# Nanobody recognition of a Bacteroidota BFN domain-containing protein

Target, a BFN domain-containing protein from Bacteroidota (possibly a single domain of it): MSEKIQLNIIGLTTGHSQKNSYTLILGEVEGDLKLPVVIGSYEAQSIALVIEGLKPQRPLTHDLMFDLIEKYDVVLKEVVIDNLVEGVFYAKLITEREGITFDIDSRTSDAIALALRANCPIYTYKNILDDAGIIYEKEVSEPEAPQHKKESKPKSSKNDLSTLSIEKLNLELEKAIQVEDYDKAALIRDEINKRV

Starting nanobody: QVQLQESGGGLVQAGGSLRLSCTYSGQFFIISRVGWFRQAPGKERETVATISMMFGLTQYADAVKGRFTISRDNAKDTVYLEMNSLKPEDTAVYYCASKLFSFNSGKWTNWGQGTQVTVSS

The target site combined strand residues Ile9 to Thr14 and Tyr22, helical residues Ala44, Gln45, Ala48, Leu49, Ile51, Glu52 and Leu116, and Leu54 in a loop. The nanobody's CDR1 lay along the strand, CDR2 covered the helix around Ala48, and CDR3 touched both.

All structures and binding outcomes here were predicted by modeling, not measured. Numbering is sequential along each chain rather than by antibody convention, and mutations always refer to the nanobody.

## Design 1: S102G, F103S and W108F

In CDR3, Phe103 packed against target Ile9 and Leu116 and formed a backbone hydrogen bond with Ile9. Ser102 grazed the site, and Trp108 made no lasting contact.

Predicted binding fell far below that of the starting design, and no reliable pose emerged. Trading a ring for serine probably left a nonpolar patch uncovered, although the other mutations may have contributed.

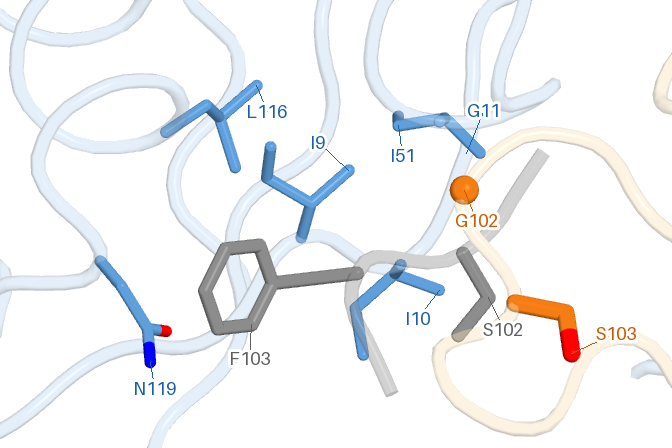
F103S and S102G, laid onto the earlier pose near target Ile9, Ile51 and Leu116, with old side chains gray, new ones orange and target residues blue. Each close-up shows one of several predicted models, with close polar atoms joined by dashes; a bond that most other predictions lack is treated as absent in the text.

## Design 2: F28M and F55L

Phe28 in CDR1 rested on target Thr13 and Tyr136, while Phe55 in CDR2 spanned Gln45, Ala48, Leu49, Glu52 and Leu54.

The pair was expected to hurt binding badly, and the complex could not be modeled with confidence. Both replacements were hydrophobic, suggesting that the breadth of a ring mattered at one or both positions.

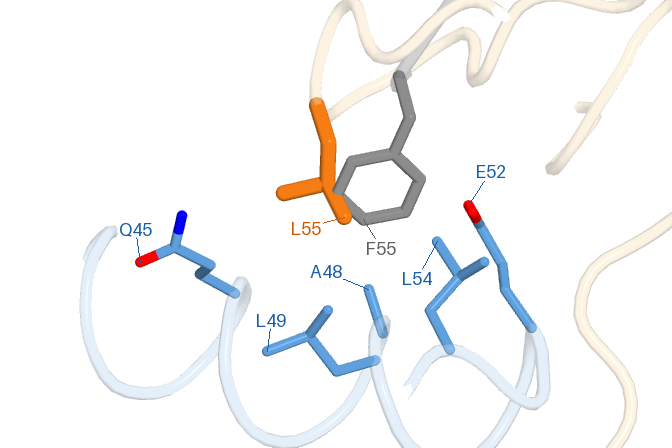
F55L beside target Gln45, Ala48, Leu49, Glu52 and Leu54.

## Design 3: F29Y and L100H

Phe29 in CDR1 lay against target Ile10, Gly11, Thr13, Ile25 and Glu139. Leu100 in CDR3 had no steady partner.

This design was predicted to bind more tightly, and both mutations were carried forward. In a shifted pose, Tyr29 kept the old contacts except Glu139, and His100 hydrogen-bonded to the backbone of Ile10. Giving the strand's edge a polar partner may explain the gain, but neither mutation was tested alone.

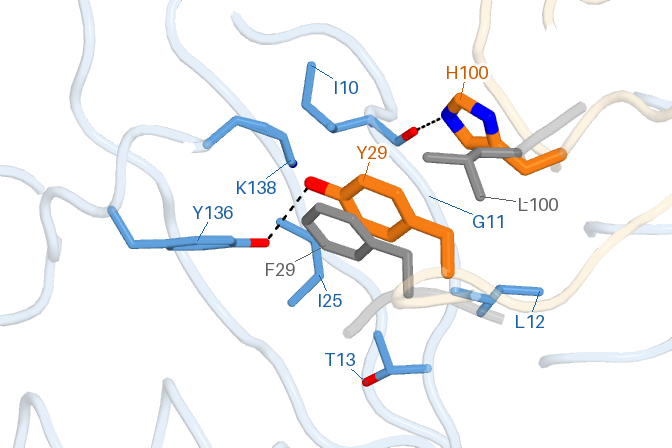
F29Y and L100H near target Ile10, Gly11, Thr13 and Ile25.

## Design 4: F28I and F103L

Phe28 still touched target Thr13 and Tyr136. Phe103 packed on Asn8 and Leu116 and bonded to the backbone of Ile9.

The result was a large predicted loss against design 3. Ile28 made no steady contact, and Leu103 kept only Leu116. The backbone hydrogen bond to target Leu12 passed from nanobody Ile30 to Tyr29, suggesting that CDR1 had slipped along the strand.

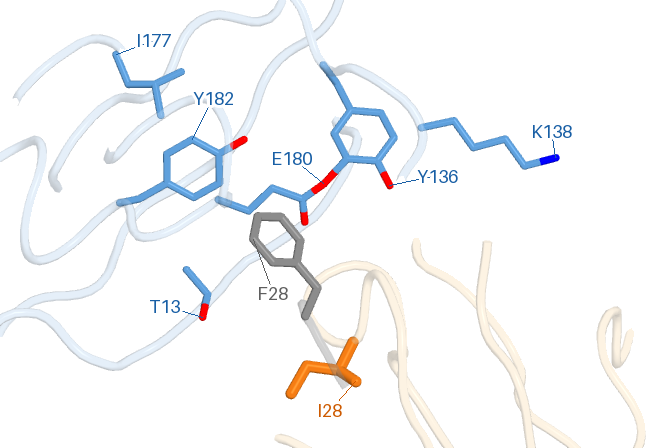
F28I with target Thr13, Tyr136, Glu180 and Tyr182.

## Design 5: S52H, F101I and G106K

Ser52 in CDR2 hydrogen-bonded to target Glu52. In CDR3, Phe101 packed against Leu12, Ala48, Ile51 and Glu52, while Gly106 had no regular contact.

Predicted binding was reduced relative to design 3. His52 only brushed Glu52 and Leu54, Ile101 retained just Ile51, and Lys106 found no partner. Phe103 also lost its backbone bond as the pose moved. Looser contact with the helix was a plausible cause.

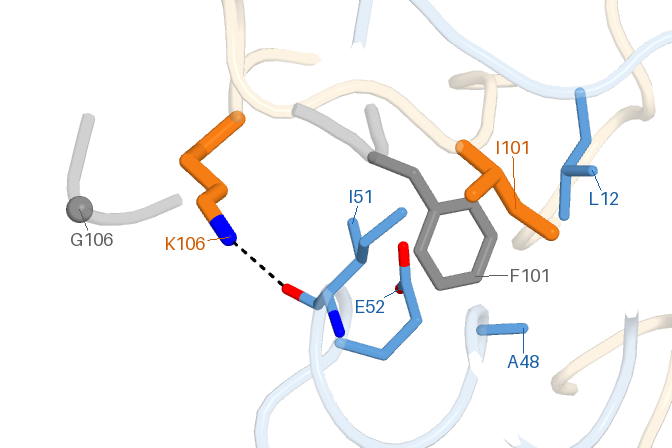
F101I and G106K, with target Leu12, Ala48, Ile51 and Glu52.

## Design 6: S52R and F101I

These mutations again replaced the serine bonded to target Glu52 and the ring lying between Leu12 and the helix.

The design was predicted to bind far more weakly than design 3 and had no dependable pose. Arginine complements glutamate in charge, but it may have been too long for a place that serine could reach from.

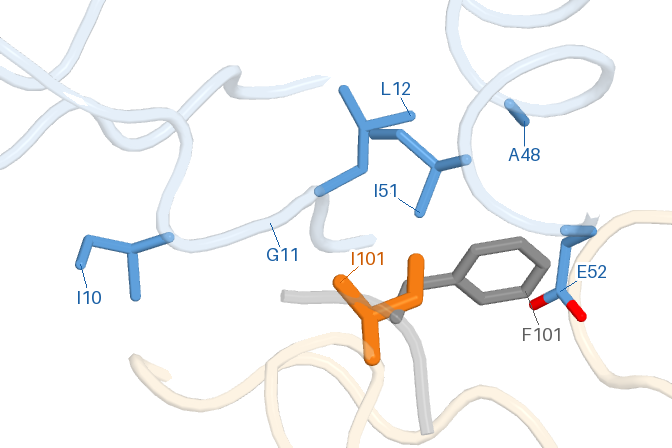
F101I among target Leu12, Ala48, Ile51 and Glu52.

## Design 7: S52T and F55L

Both mutations lay in CDR2, where Ser52 bonded to target Glu52 and Phe55 covered the helix and Leu54.

Predicted binding was sharply reduced, with no convincing pose. Threonine preserved the hydroxyl, so suspicion fell on F55L, shared with design 2, although threonine's extra methyl could also have interfered.

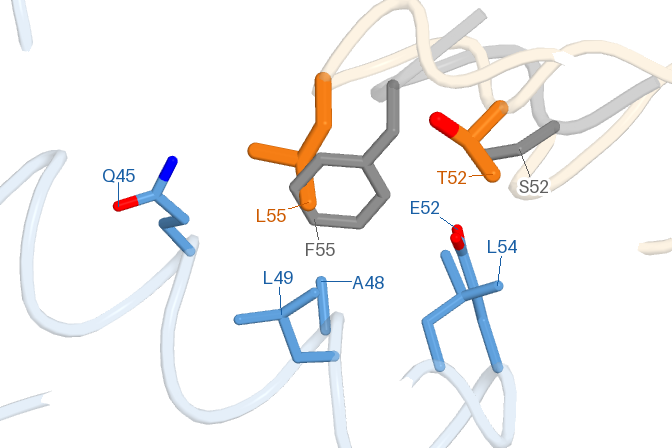
F55L and S52T near target Ala48, Leu49, Glu52 and Leu54.

## Design 8: Y29F, F55A and F103T

Tyr29 lay on target Ile10, Gly11, Thr13 and Ile25, Phe55 on the helix, and Phe103 on Asn8 and Leu116.

A large loss was predicted relative to design 3, and the binding mode was unresolved. Phe29 had been compatible with the starting pose, so removal of the other two rings was the likelier cause.

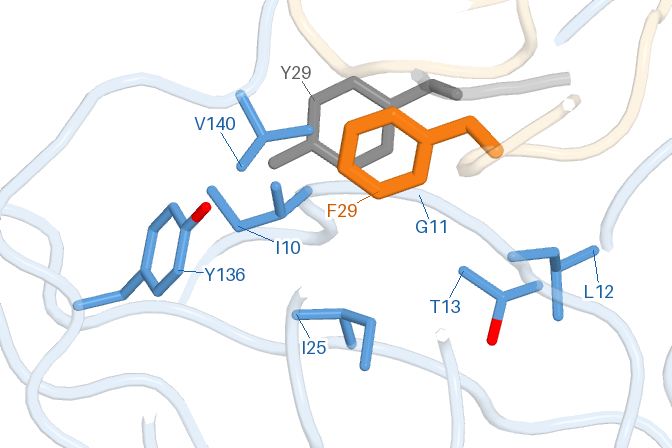
Y29F beside target Ile10, Gly11, Thr13 and Ile25.

## Design 9: Y29T and S105I

Tyr29 covered the target strand, and Ser105 in CDR3 hydrogen-bonded to the backbone of target Ile51.

The mutations were expected to hurt severely and gave no trustworthy pose, leaving design 3 the best design so far. Threonine offers less packing surface than tyrosine, and an isoleucine side chain cannot hydrogen-bond. Either could account for the loss.

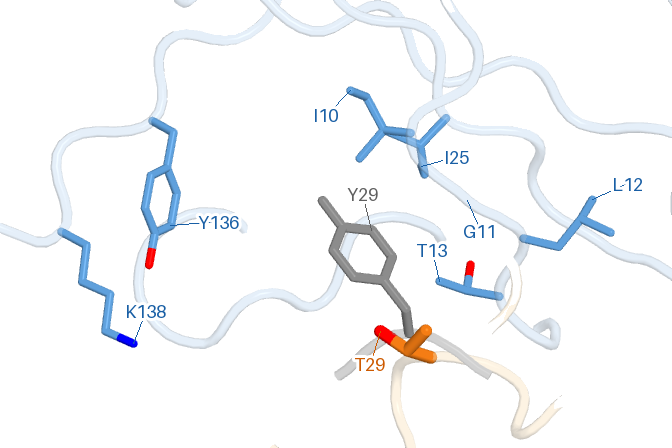
Y29T near target Ile10, Gly11, Thr13 and Ile25.

## Design 10: S52H, H100R and F101I

Ser52 bonded to target Glu52, His100 bonded to the backbone of Ile10, and Phe101 bridged Leu12 and the helix.

Predicted binding was improved over design 3, and all three mutations were kept. In the shifted pose, His52 hydrogen-bonded to Glu52, Arg100 grazed it, and Ile101 packed on Ala48, Ile51 and Glu52. Phe103 gained Ile51 but lost its backbone bond.

Design 5 had also contained His52 and Ile101, so their value apparently depended on context. Arg100 may have helped by placing positive charge near Glu52, although the two designs also differed at position 106.

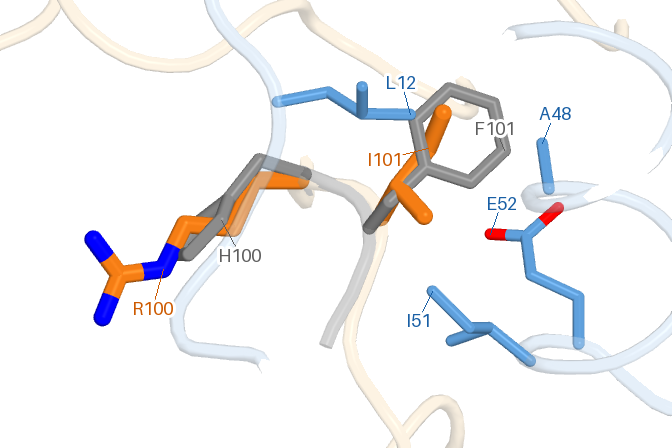
F101I and H100R near target Ala48, Ile51 and Glu52, with the old binder laid onto the new pose.

## Design 11: I30V and S102G

Ile30 in CDR1 formed a backbone hydrogen bond with target Leu12 and packed on Leu12, Thr13 and Tyr22. Ser102 lightly touched Ile51 and Glu52.

Predicted binding was essentially unchanged, and design 10 was retained. Val30 added Thr14, while Gly102 remained peripheral. Phe28 and Ile101 gained backbone bonds to the strand, but Tyr29 lost Gly11 and Thr13, and Phe103 lost Ile51. These changes may have canceled out.

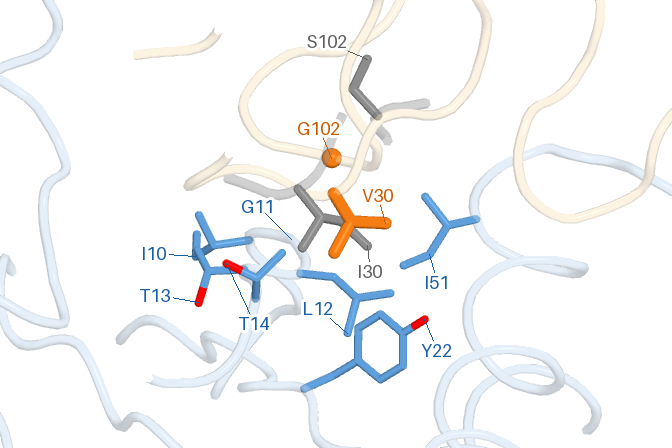
I30V and S102G with target Leu12, Thr14, Tyr22 and Ile51.

## Design 12: S102G and G106K

Ser102 skimmed target Ile51 and Glu52, and Gly106 had no stable contact.

The design was predicted to bind more weakly than design 10. Neither new residue engaged the target firmly, but the pose moved and His52 lost its hydrogen bond to Glu52. Glycine at position 102 may have made CDR3 too flexible.

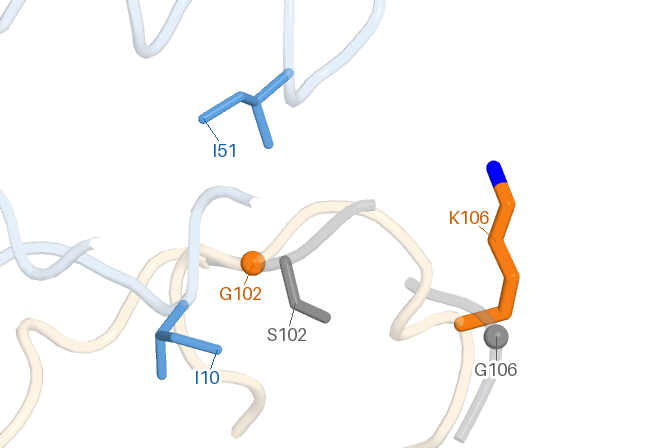
S102G and G106K, with target Ile10 and Ile51.

## Design 13: L57V and S102G

Leu57 in CDR2 packed against target Leu54, while Ser102 made only glancing contact.

The predicted loss against design 10 was large, and no credible pose was found. Since design 11 had tolerated Gly102, the shorter valine may have failed to reach Leu54, perhaps compounding a looser CDR3.

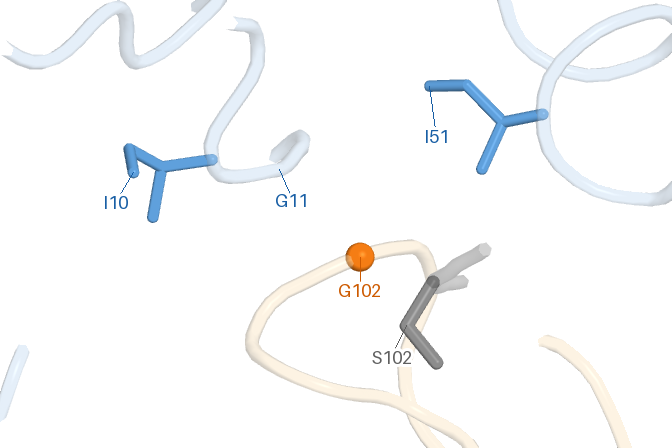
S102G near target Ile10, Gly11 and Ile51.

## Design 14: F28V and F103L

Phe28 rested on target Thr13, and Phe103 on Ile9, Ile51 and Leu116.

Predicted binding dropped far below that of design 10. Val28 moved to Glu180 and Tyr182, Leu103 scarcely reached Ile51, and both His52 and Ile101 lost their hold on Glu52. As in design 4, smaller aliphatic side chains seemed unable to keep the nanobody seated.

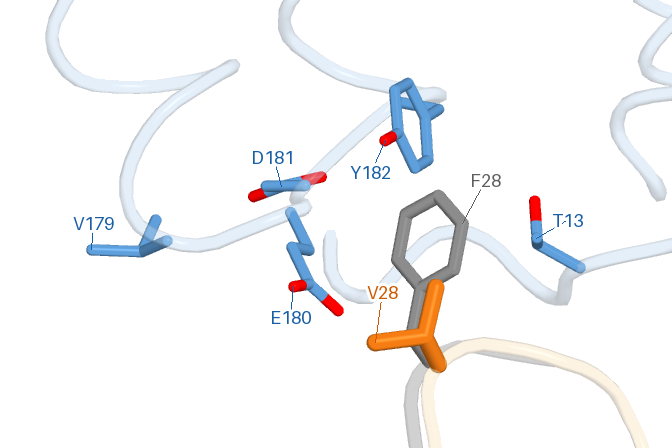
F28V with target Thr13, Glu180 and Tyr182.

## Design 15: I30V and G106K

Ile30 packed on target Leu12, Thr13 and Tyr22 and bonded to the Leu12 backbone. Gly106 had no persistent partner.

A gain was predicted over design 10, and both mutations were adopted. Val30 kept those interactions and added Thr14, perhaps because a smaller branched side chain sat closer to the strand. Lys106 made no steady contact, so contacts did not explain any contribution from it.

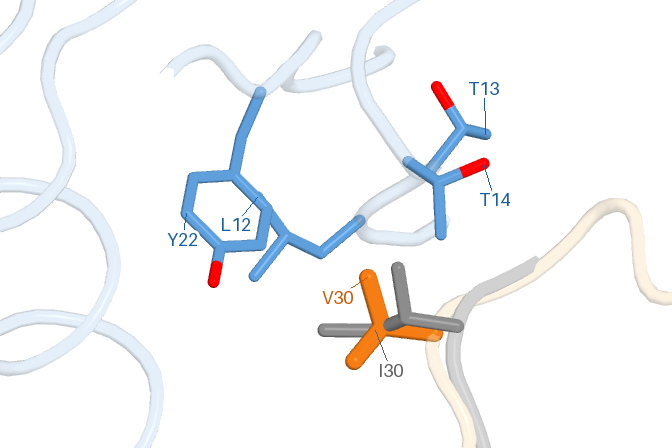
I30V against target Leu12, Thr13, Thr14 and Tyr22.

## The final design

Design 15 was the best overall: QVQLQESGGGLVQAGGSLRLSCTYSGQFYVISRVGWFRQAPGKERETVATIHMMFGLTQYADAVKGRFTISRDNAKDTVYLEMNSLKPEDTAVYYCASKRISFNSKKWTNWGQGTQVTVSS

It carried F29Y, I30V, S52H, L100R, F101I and G106K. It was predicted to bind far more tightly than the starting nanobody, with a confidently modeled interface.

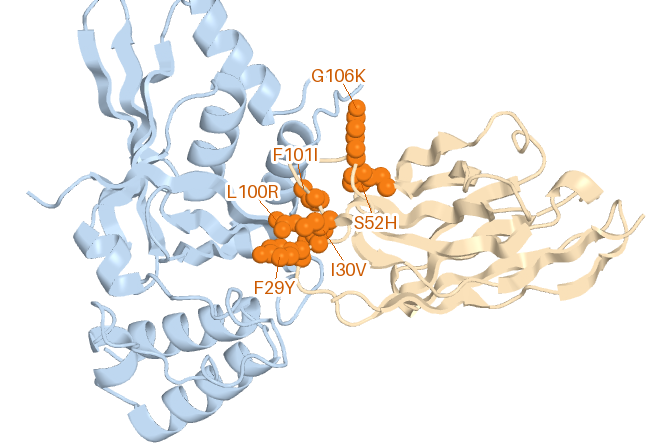
The final complex, with the target pale blue, the nanobody pale orange and side chains differing from the start as orange spheres.

## What the target wants from a binder

Along the target strand, the predictions favored aromatic residues at nanobody positions 28 and 29, over Gly11 and Thr13. Position 30 suited a compact branched residue with a backbone bond to Leu12.

On the helical side, they favored Phe55 over Ala48, Leu49 and Leu54, Met54 near Tyr22 and Gln45, and Phe103 against Ile51 and Leu116. Target Glu52 was met by hydrogen bonds from Ser32 and His52. Position 100 suited a hydrogen-bond donor, and in the final model Arg100 reached the backbone of Ile10. His52 and Ile101 were favored only alongside Arg100.

The predictions argued against giving up the rings at positions 28, 29, 55 and 103, and more tentatively against Arg52, Val57, Gly102 and Ile105. Because mutations were always combined, each preference remained an inference.